Substitutions in a nanobody against a SmpA/OmlA domain lipoprotein

The target is a lipoprotein SmpA/OmlA domain-containing protein from an Omnitrophica bacterium.

Target sequence: MRRTLLIGLAVMCVAGCQTSKPLHVAAKDVRTAYVRQNPQLESPVKRAIRGGRVIPGMSKDDVEASWGEPYLRGGSRWEYRGWRNIYILFSGDRVTSVNFYSNL

Starting nanobody, numbered sequentially along its chain: QVQLQESGGGLVQPGGSLRLSCAASGDLSNINIFGWYRQAPGHQRELVAVKVDDDSPLYTESVKGRFTISRDNARKMVYLQMNSLKPEDTAVYYCNAQKYYDDDGIVGGDAYWGQGTQVTVSS

Modelled complex:
Amino acid sequence: MRRTLLIGLAVMCVAGCQTSKPLHVAAKDVRTAYVRQNPQLESPVKRAIRGGRVIPGMSKDDVEASWGEPYLRGGSRWEYRGWRNIYILFSGDRVTSVNFYSNL
Amino acid sequence: QVQLQESGGGLVQPGGSLRLSCAASGDLSNINIFGWYRQAPGHQRELVAVKVDDDSPLYTESVKGRFTISRDNARKMVYLQMNSLKPEDTAVYYCNAQKYYDDDGIVGGDAYWGQGTQVTVSS
């Protein structure tokens, strides 16, 4: 499926209209409580969860604390709905990459 | 488009050191995650080290204290210093860059990979 020029232009014209996050992430109080309850987490992971982000090295529990329940939950691949659809690849329990794909 | 080119792999004895280099080129705007991954035969590609923005690096447990990721923004280089190498570190090592925007800005979400460089630690 090909992305239309109008959709691409709208994304480019408005700051913040395309993000690397799902449309809805876990609530801020949930993320904050999780970080408080898990002081052993590395600083970049804590910062990511507080900000509603996913970065490489996060565990599956960390991802759920940040973004909530995935739309599709596979063993090594989770999918989230966002401005663009997002999939997370895992190796074992750890995020290896956060990837986007178009569903135009 | 971002291109990544790894170098510095080779054969080394246990306890030895290697420094991997990754030259990045192309449009590096909005690239704020750099990392090193590795894949041994019969295994999934696994995270070794990642640097997100100016935060402290993340390392997989098996390399903490032995490996150091660093970045030279002026030269557009990412490095992995590998000390006290073990046979278990034998793998193809891949440089990775990801676009990630942690505010309400414009984001490209693609990940970019190098071709890999072989590291072999002979026992």

All structures and changes in binding here are computed, not measured.

Step 1. Gln98Tyr replaces a CDR3 residue that rests against target Ser97 and hydrogen-bonds to the backbone of target Val98. Placed in the baseline, initially the starting nanobody, it leaves predicted binding where it was. Tyrosine keeps the hydrogen bond but loses the Ser97 packing, so the larger ring seems to add little. The baseline stands.

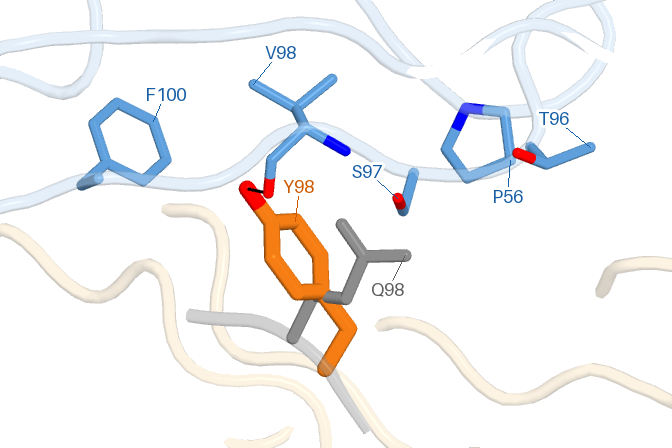
Gln98Tyr near target Ser97 and Val98, with the old side chain gray, the new one orange and target residues blue. The close-ups each come from a single predicted structure, whose polar contacts are dashed; the text goes by what most predictions agree on, which may be fewer bonds.

Step 2. Asn30Gly (CDR1), Leu58Met (CDR2) and Gly109Ala (CDR3) come together. Asn30 has no steady contact, Leu58 packs against target Glu42, Pro44 and Val45, and Gly109 grazes target Arg84 and Val98 to Phe100. This variant is predicted to bind worse and is dropped. Its placement is uncertain, though losing leucine's branched shape is one possible cause.

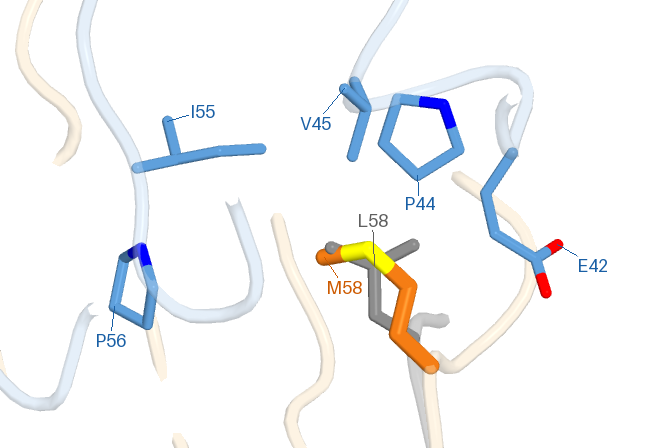
Leu58Met with target Glu42, Pro44 and Val45.

Step 3. Val50Phe and Val52Arg in CDR2 accompany Tyr101Met in CDR3. The valines touch target Pro56 and Ile55 respectively, and Tyr101's backbone hydrogen-bonds to target Ser20. According to the prediction, the set makes the binder far worse at holding the target, and it is discarded. No reliable pose emerges; bulk and charge may crowd a snug nonpolar patch.

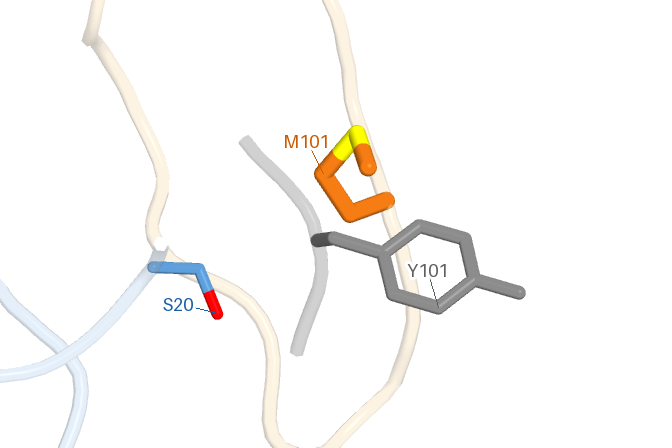
Tyr101Met with target Ser20.

Step 4. Ile106Met changes a CDR3 residue lying against target Met12. With it, the binder is expected to track the baseline closely, and the baseline stays. The pose shifts, the methionine finds no steady partner, and binder Tyr100 gains a hydrogen bond to target Arg53. The Met12 contact appears dispensable.

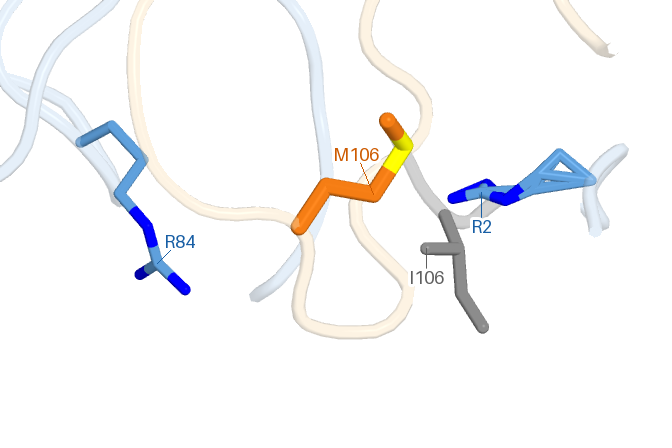
Ile106Met with target Arg2 and Arg84, the old binder laid onto the new pose.

Step 5. Asp53Tyr and Leu58Tyr in CDR2 join Gly105Thr in CDR3. Asp53 forms a salt bridge with target Arg47, Leu58 sits by target Pro44 and Val45, and Gly105 brushes target Gln18 and Thr19. The variant's predicted grip loosens sharply, and it is set aside. Its position is unresolved, but the tyrosines may be too bulky beside the target helix.

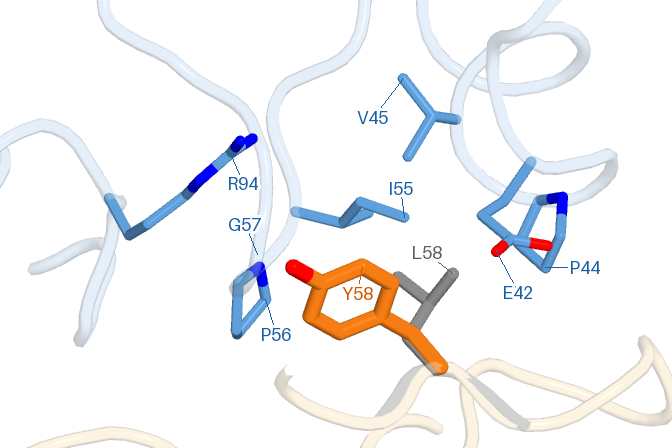
Leu58Tyr with target Glu42, Pro44 and Val45, the variant laid onto the earlier pose.

Step 6. Leu58Gly, Tyr101Leu and Asp102Asn alter the binder's contact with target Pro44 and Val45, its backbone link to target Ser20, and a CDR3 residue skimming target Arg53. Relative to the baseline, they seem to strongly disfavor the modelled complex and are not kept. No dependable pose results. Glycine removes leucine's packing surface, although any of the three could be responsible.

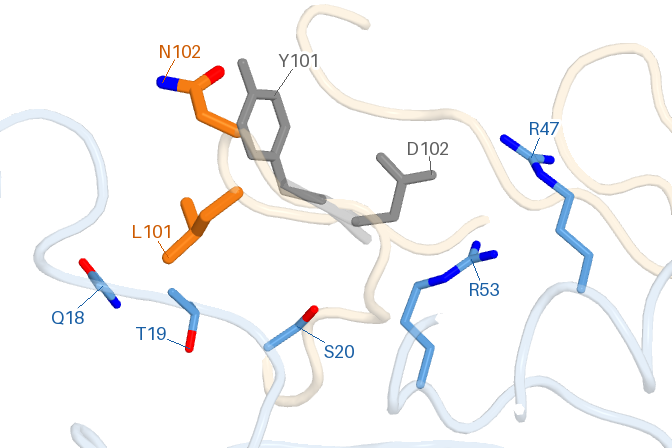
Tyr101Leu and Asp102Asn with target Ser20 and Arg53, the variant laid onto the earlier pose.

Step 7. Asp55Glu (CDR2) comes with Tyr100Glu and Gly105Glu (CDR3). Asp55 packs against target Pro44 and Arg47 and forms a salt bridge with the latter, Tyr100 leans on target Arg53, and Gly105 lies near target Gln18. The substitutions shift predicted binding unfavorably and are dropped. With the pose uncertain, the result suggests only that adding acids near target arginines is not enough.

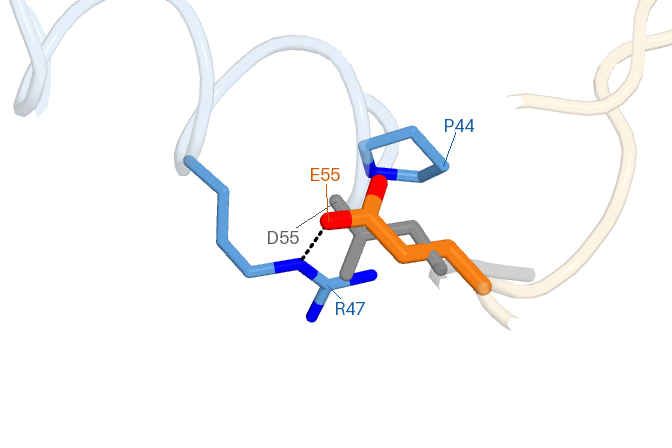
Asp55Glu with target Pro44 and Arg47.

Step 8. Val52Ile, Ser56Pro and Gly109Phe replace a binder residue touching target Ile55, a CDR2 serine grazing target Ser43 and Pro44, and the glycine beside target Val98 to Phe100. For this variant the modelled interface binds far worse, so the baseline holds. The complex is poorly defined. Proline may distort CDR2, or phenylalanine may lack room against the target strand.

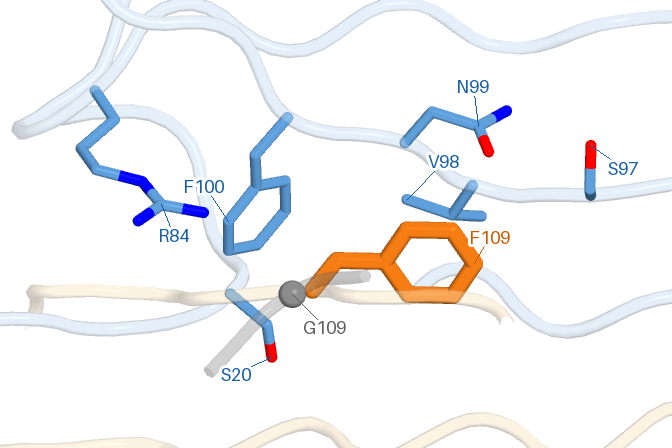
Gly109Phe with target Arg84 and Val98 to Phe100, the variant laid onto the earlier pose.

Step 9. Asp55Met alone changes the binder acid that meets target Pro44 and Arg47. The prediction makes this binder worse at holding the target, and aspartate stays. No trustworthy pose remains. Methionine cannot form the salt bridge, and since glutamate also appeared in a weaker variant, length may matter alongside charge.

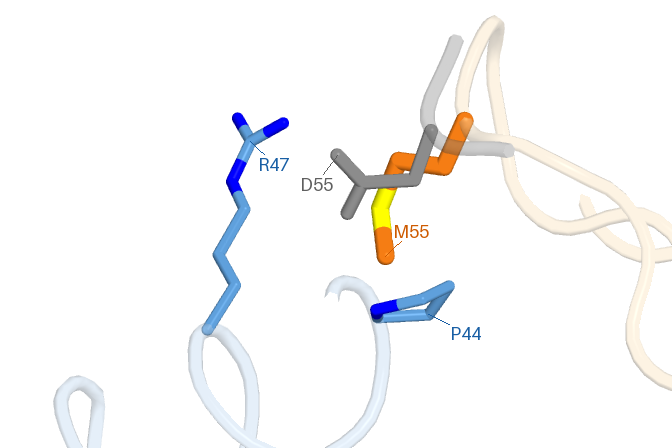
Asp55Met with target Pro44 and Arg47.

Step 10. Asp104Phe changes a CDR3 residue with no steady target contact. The binder is predicted to stay level with the baseline, which is retained. Phenylalanine also finds no partner, which probably explains its indifference. The pose moves, with binder Tyr100 hydrogen-bonding to target Arg53 and binder Ile106 leaving target Met12.

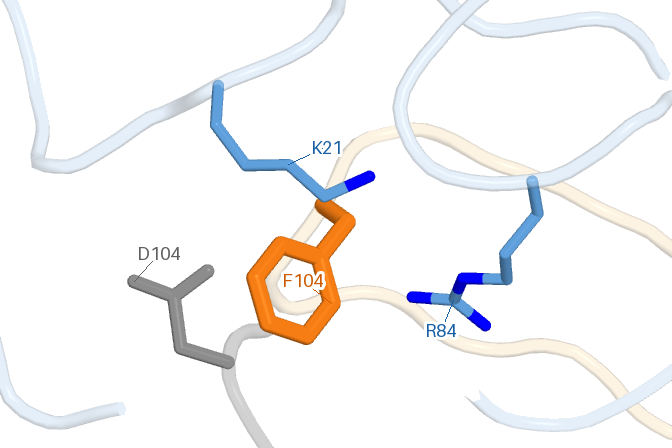
Asp104Phe with target Lys21 and Arg84, the old binder laid onto the new pose.

Step 11. Asp53Asn, Ser56Thr and Ile106Pro affect the binder's salt bridge to target Arg47, its light contact with target Ser43 and Pro44, and its packing against target Met12. The computed grip neither tightens nor loosens, and the baseline is unchanged. In a shifted pose, Asn53 and Pro106 have no steady contacts, while Thr56 brushes target Pro44. The Asp53 salt bridge therefore seems expendable in this combination.

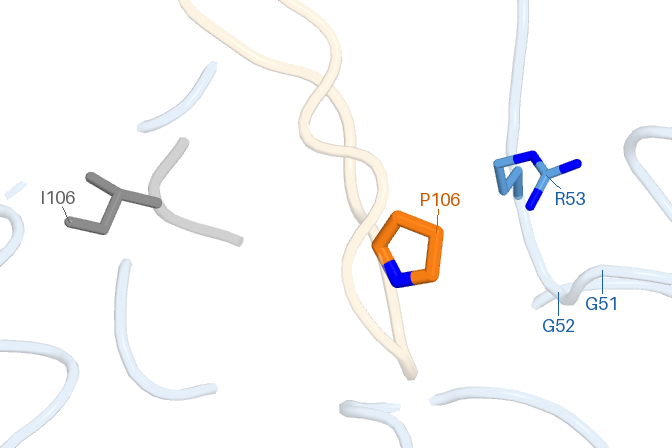
Ile106Pro with target Gly51, Gly52 and Arg53, the old binder laid onto the new pose.

Step 12. Val50Ser, Asp55Asn and Gly105Phe replace the binder residues at target Pro56, at target Arg47, and near target Gln18 and Thr19. They seem to heavily disfavor the predicted complex and are discarded. The variant cannot be placed reliably. Losing the Asp55 charge fits step 9, but the lost valine or added ring may contribute.

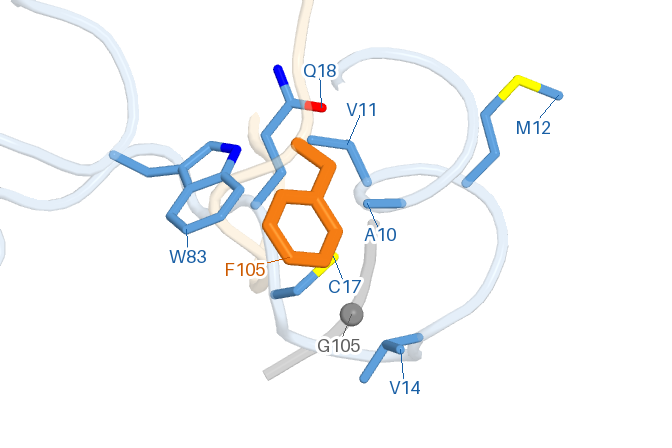
Gly105Phe with target Met12, Cys17 and Gln18, the variant laid onto the earlier pose.

Step 13. Leu58Tyr, Gly109Ala and Asp110Pro change the leucine at target Pro44 and Val45 and two CDR3 residues that lightly touch target Phe100. Predicted binding shifts very unfavorably, and the baseline remains. The pose is again uncertain. Tyrosine may fit poorly, as suspected in step 5, or proline may bend CDR3 away.

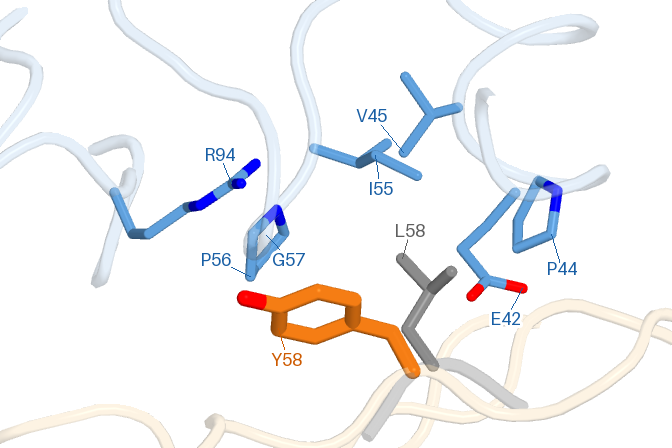
Leu58Tyr with target Glu42, Pro44 and Val45.

Step 14. Gln98His, Val107Ile and Ala111Pro all lie in CDR3. Gln98 meets target Ser97 and Val98, Val107 rests on target Ser20, and Ala111 grazes target Asn99. This interface is predicted to bind better, and the variant becomes the baseline. His98 keeps glutamine's contacts and adds target Pro56, Ile107 packs against target Gln18 and Thr19, and Pro111 settles on target Asn99. Binder Val52 gains target Pro44, and binder Asp55 hydrogen-bonds to target Ser43. Closer packing probably helps, though no single substitution can be credited.

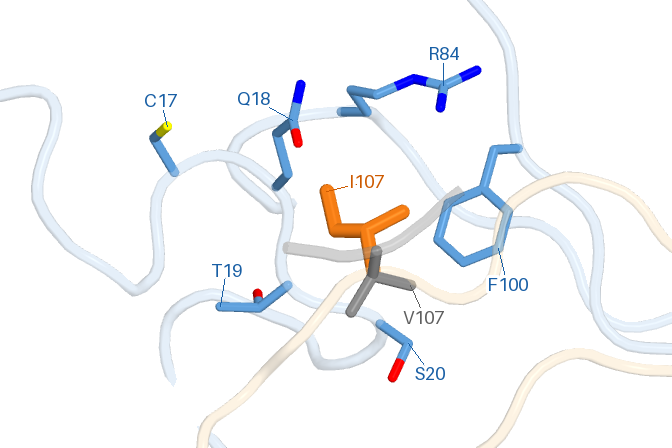
Val107Ile with target Gln18, Thr19 and Ser20.

Step 15. Asp110Ile replaces a CDR3 residue that now hydrogen-bonds to the backbone of target Phe100. By the prediction, the binder becomes far worse at holding the target, so aspartate stays. No convincing pose is found. Isoleucine's side chain cannot make that bond, nor could proline's in step 13, which suggests a polar anchor is needed.

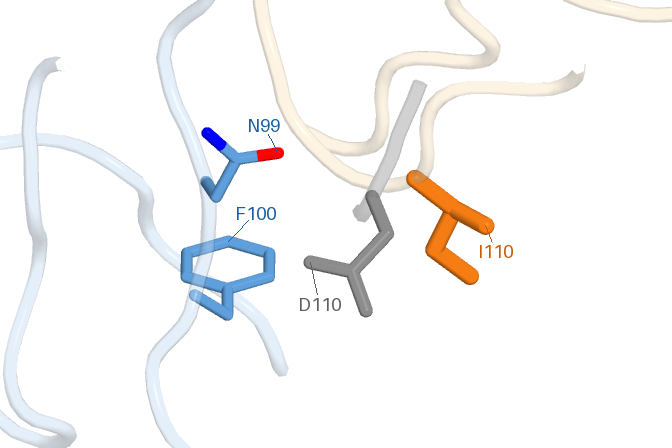
Asp110Ile with target Asn99 and Phe100.

Step 16. Ile106Met returns, with binder Ile106 now only skimming target Ser20. With it included, the binder is expected to outbind the baseline, and it is carried forward. Met106 packs against target Cys17 and forms a backbone-to-backbone hydrogen bond with target Gln18, while binder Ile107 releases target Gln18 and Thr19. The contrast with step 4 suggests that the remodelled CDR3 puts the flexible methionine within reach of a partner.

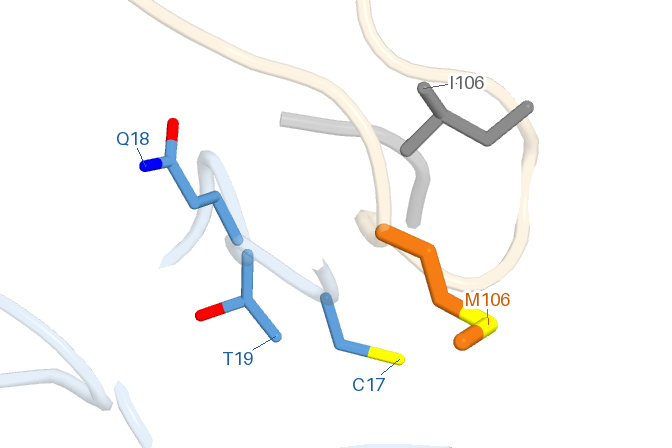
Ile106Met with target Cys17, Gln18 and Thr19.

Step 17. Ser56Thr, Met106Phe and Gly109Ala come together. Binder Ser56 grazes target Ser43 and Pro44, Met106 engages target Cys17 and Gln18, and Gly109 brushes target Val98 and Phe100. The predicted grip tightens, making this the baseline. Phe106 pairs its backbone with that of target Ser20, Thr56 and Ala109 touch only lightly, and binder Asp110 gains packing against target Phe100. CDR3 may be better seated, but the contacts do not single out a cause. Alanine at 109 is evidently acceptable here despite steps 2 and 13.

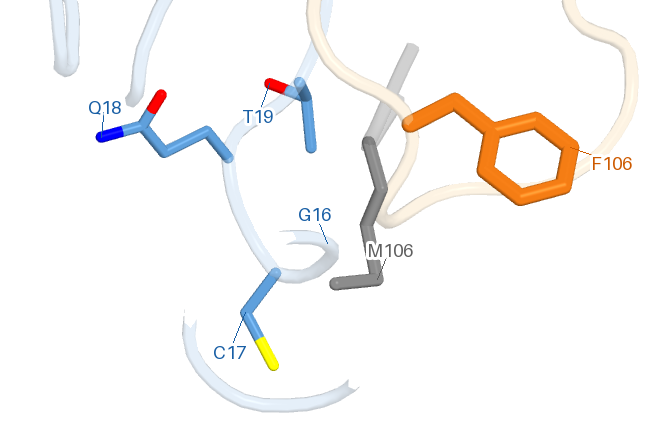
Met106Phe with target Gly16, Cys17, Gln18 and Thr19.

Step 18. Tyr101His changes a CDR3 residue that now packs against target Ser20 and hydrogen-bonds through its backbone to target Arg53. It seems to strongly disfavor the computed complex, and tyrosine stays. His101 holds no steady contact. Binder Val52 and His98 lose target Pro44 and Pro56 respectively, and binder Gly108 loses its backbone bond to target Arg84. The tyrosine ring probably braces the wider interface, consistent with the weaker methionine and leucine variants.

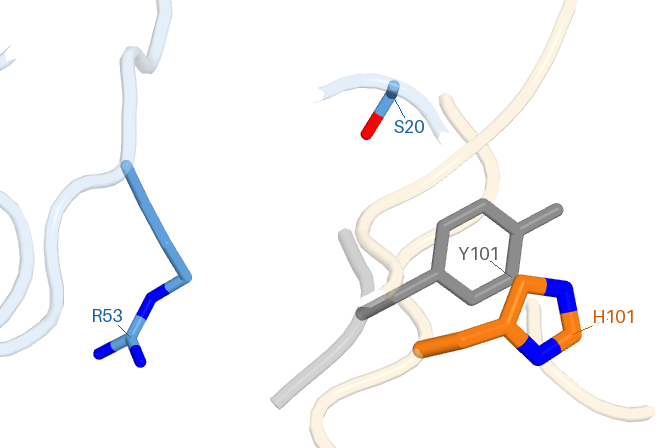
Tyr101His with target Ser20 and Arg53.

The best design is that of step 17, which differs from the start by Ser56Thr, Gln98His, Ile106Phe, Val107Ile, Gly109Ala and Ala111Pro. It is predicted to bind far better than the starting nanobody, with a confidently modelled interface.

Final sequence: QVQLQESGGGLVQPGGSLRLSCAASGDLSNINIFGWYRQAPGHQRELVAVKVDDDTPLYTESVKGRFTISRDNARKMVYLQMNSLKPEDTAVYYCNAHKYYDDDGFIGADPYWGQGTQVTVSS

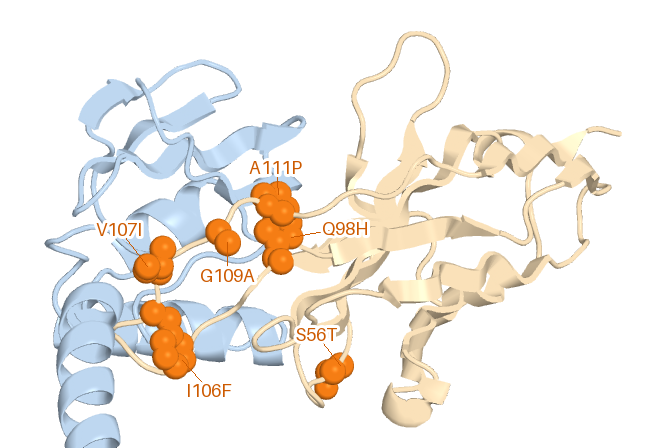
The final complex, with the target pale blue, the binder pale orange and side chains that differ from the start as orange spheres.

The predictions favor three binder residues most clearly, since each fares worse when replaced alone: Asp55 as an acid facing target Arg47, Tyr101 as a large aromatic by target Ser20 and Arg53, and Asp110 as a hydrogen-bonding partner for the target Phe100 backbone. Around them, the models favor branched nonpolar side chains at binder 52 and 58 against the helix bearing target Pro44. Framework Tyr37 and Leu47 meet target Thr96 and Pro56, and binder Tyr100 covers target Arg53 and Ile55. Histidine at binder 98 and proline at 111 suit the target strand from Ser97 to Asn99, though they are tested only within a group. Methionine or phenylalanine suits binder 106 once the neighboring CDR3 substitutions are present.

The predictions argue against removing the Asp55 charge, making position 110 nonpolar or shrinking Tyr101. Replacing binder Val50, Val52, Leu58 or Gly105, or putting a large ring at 109, also accompanies weaker predicted binding, but only in combinations, so those cautions are less certain.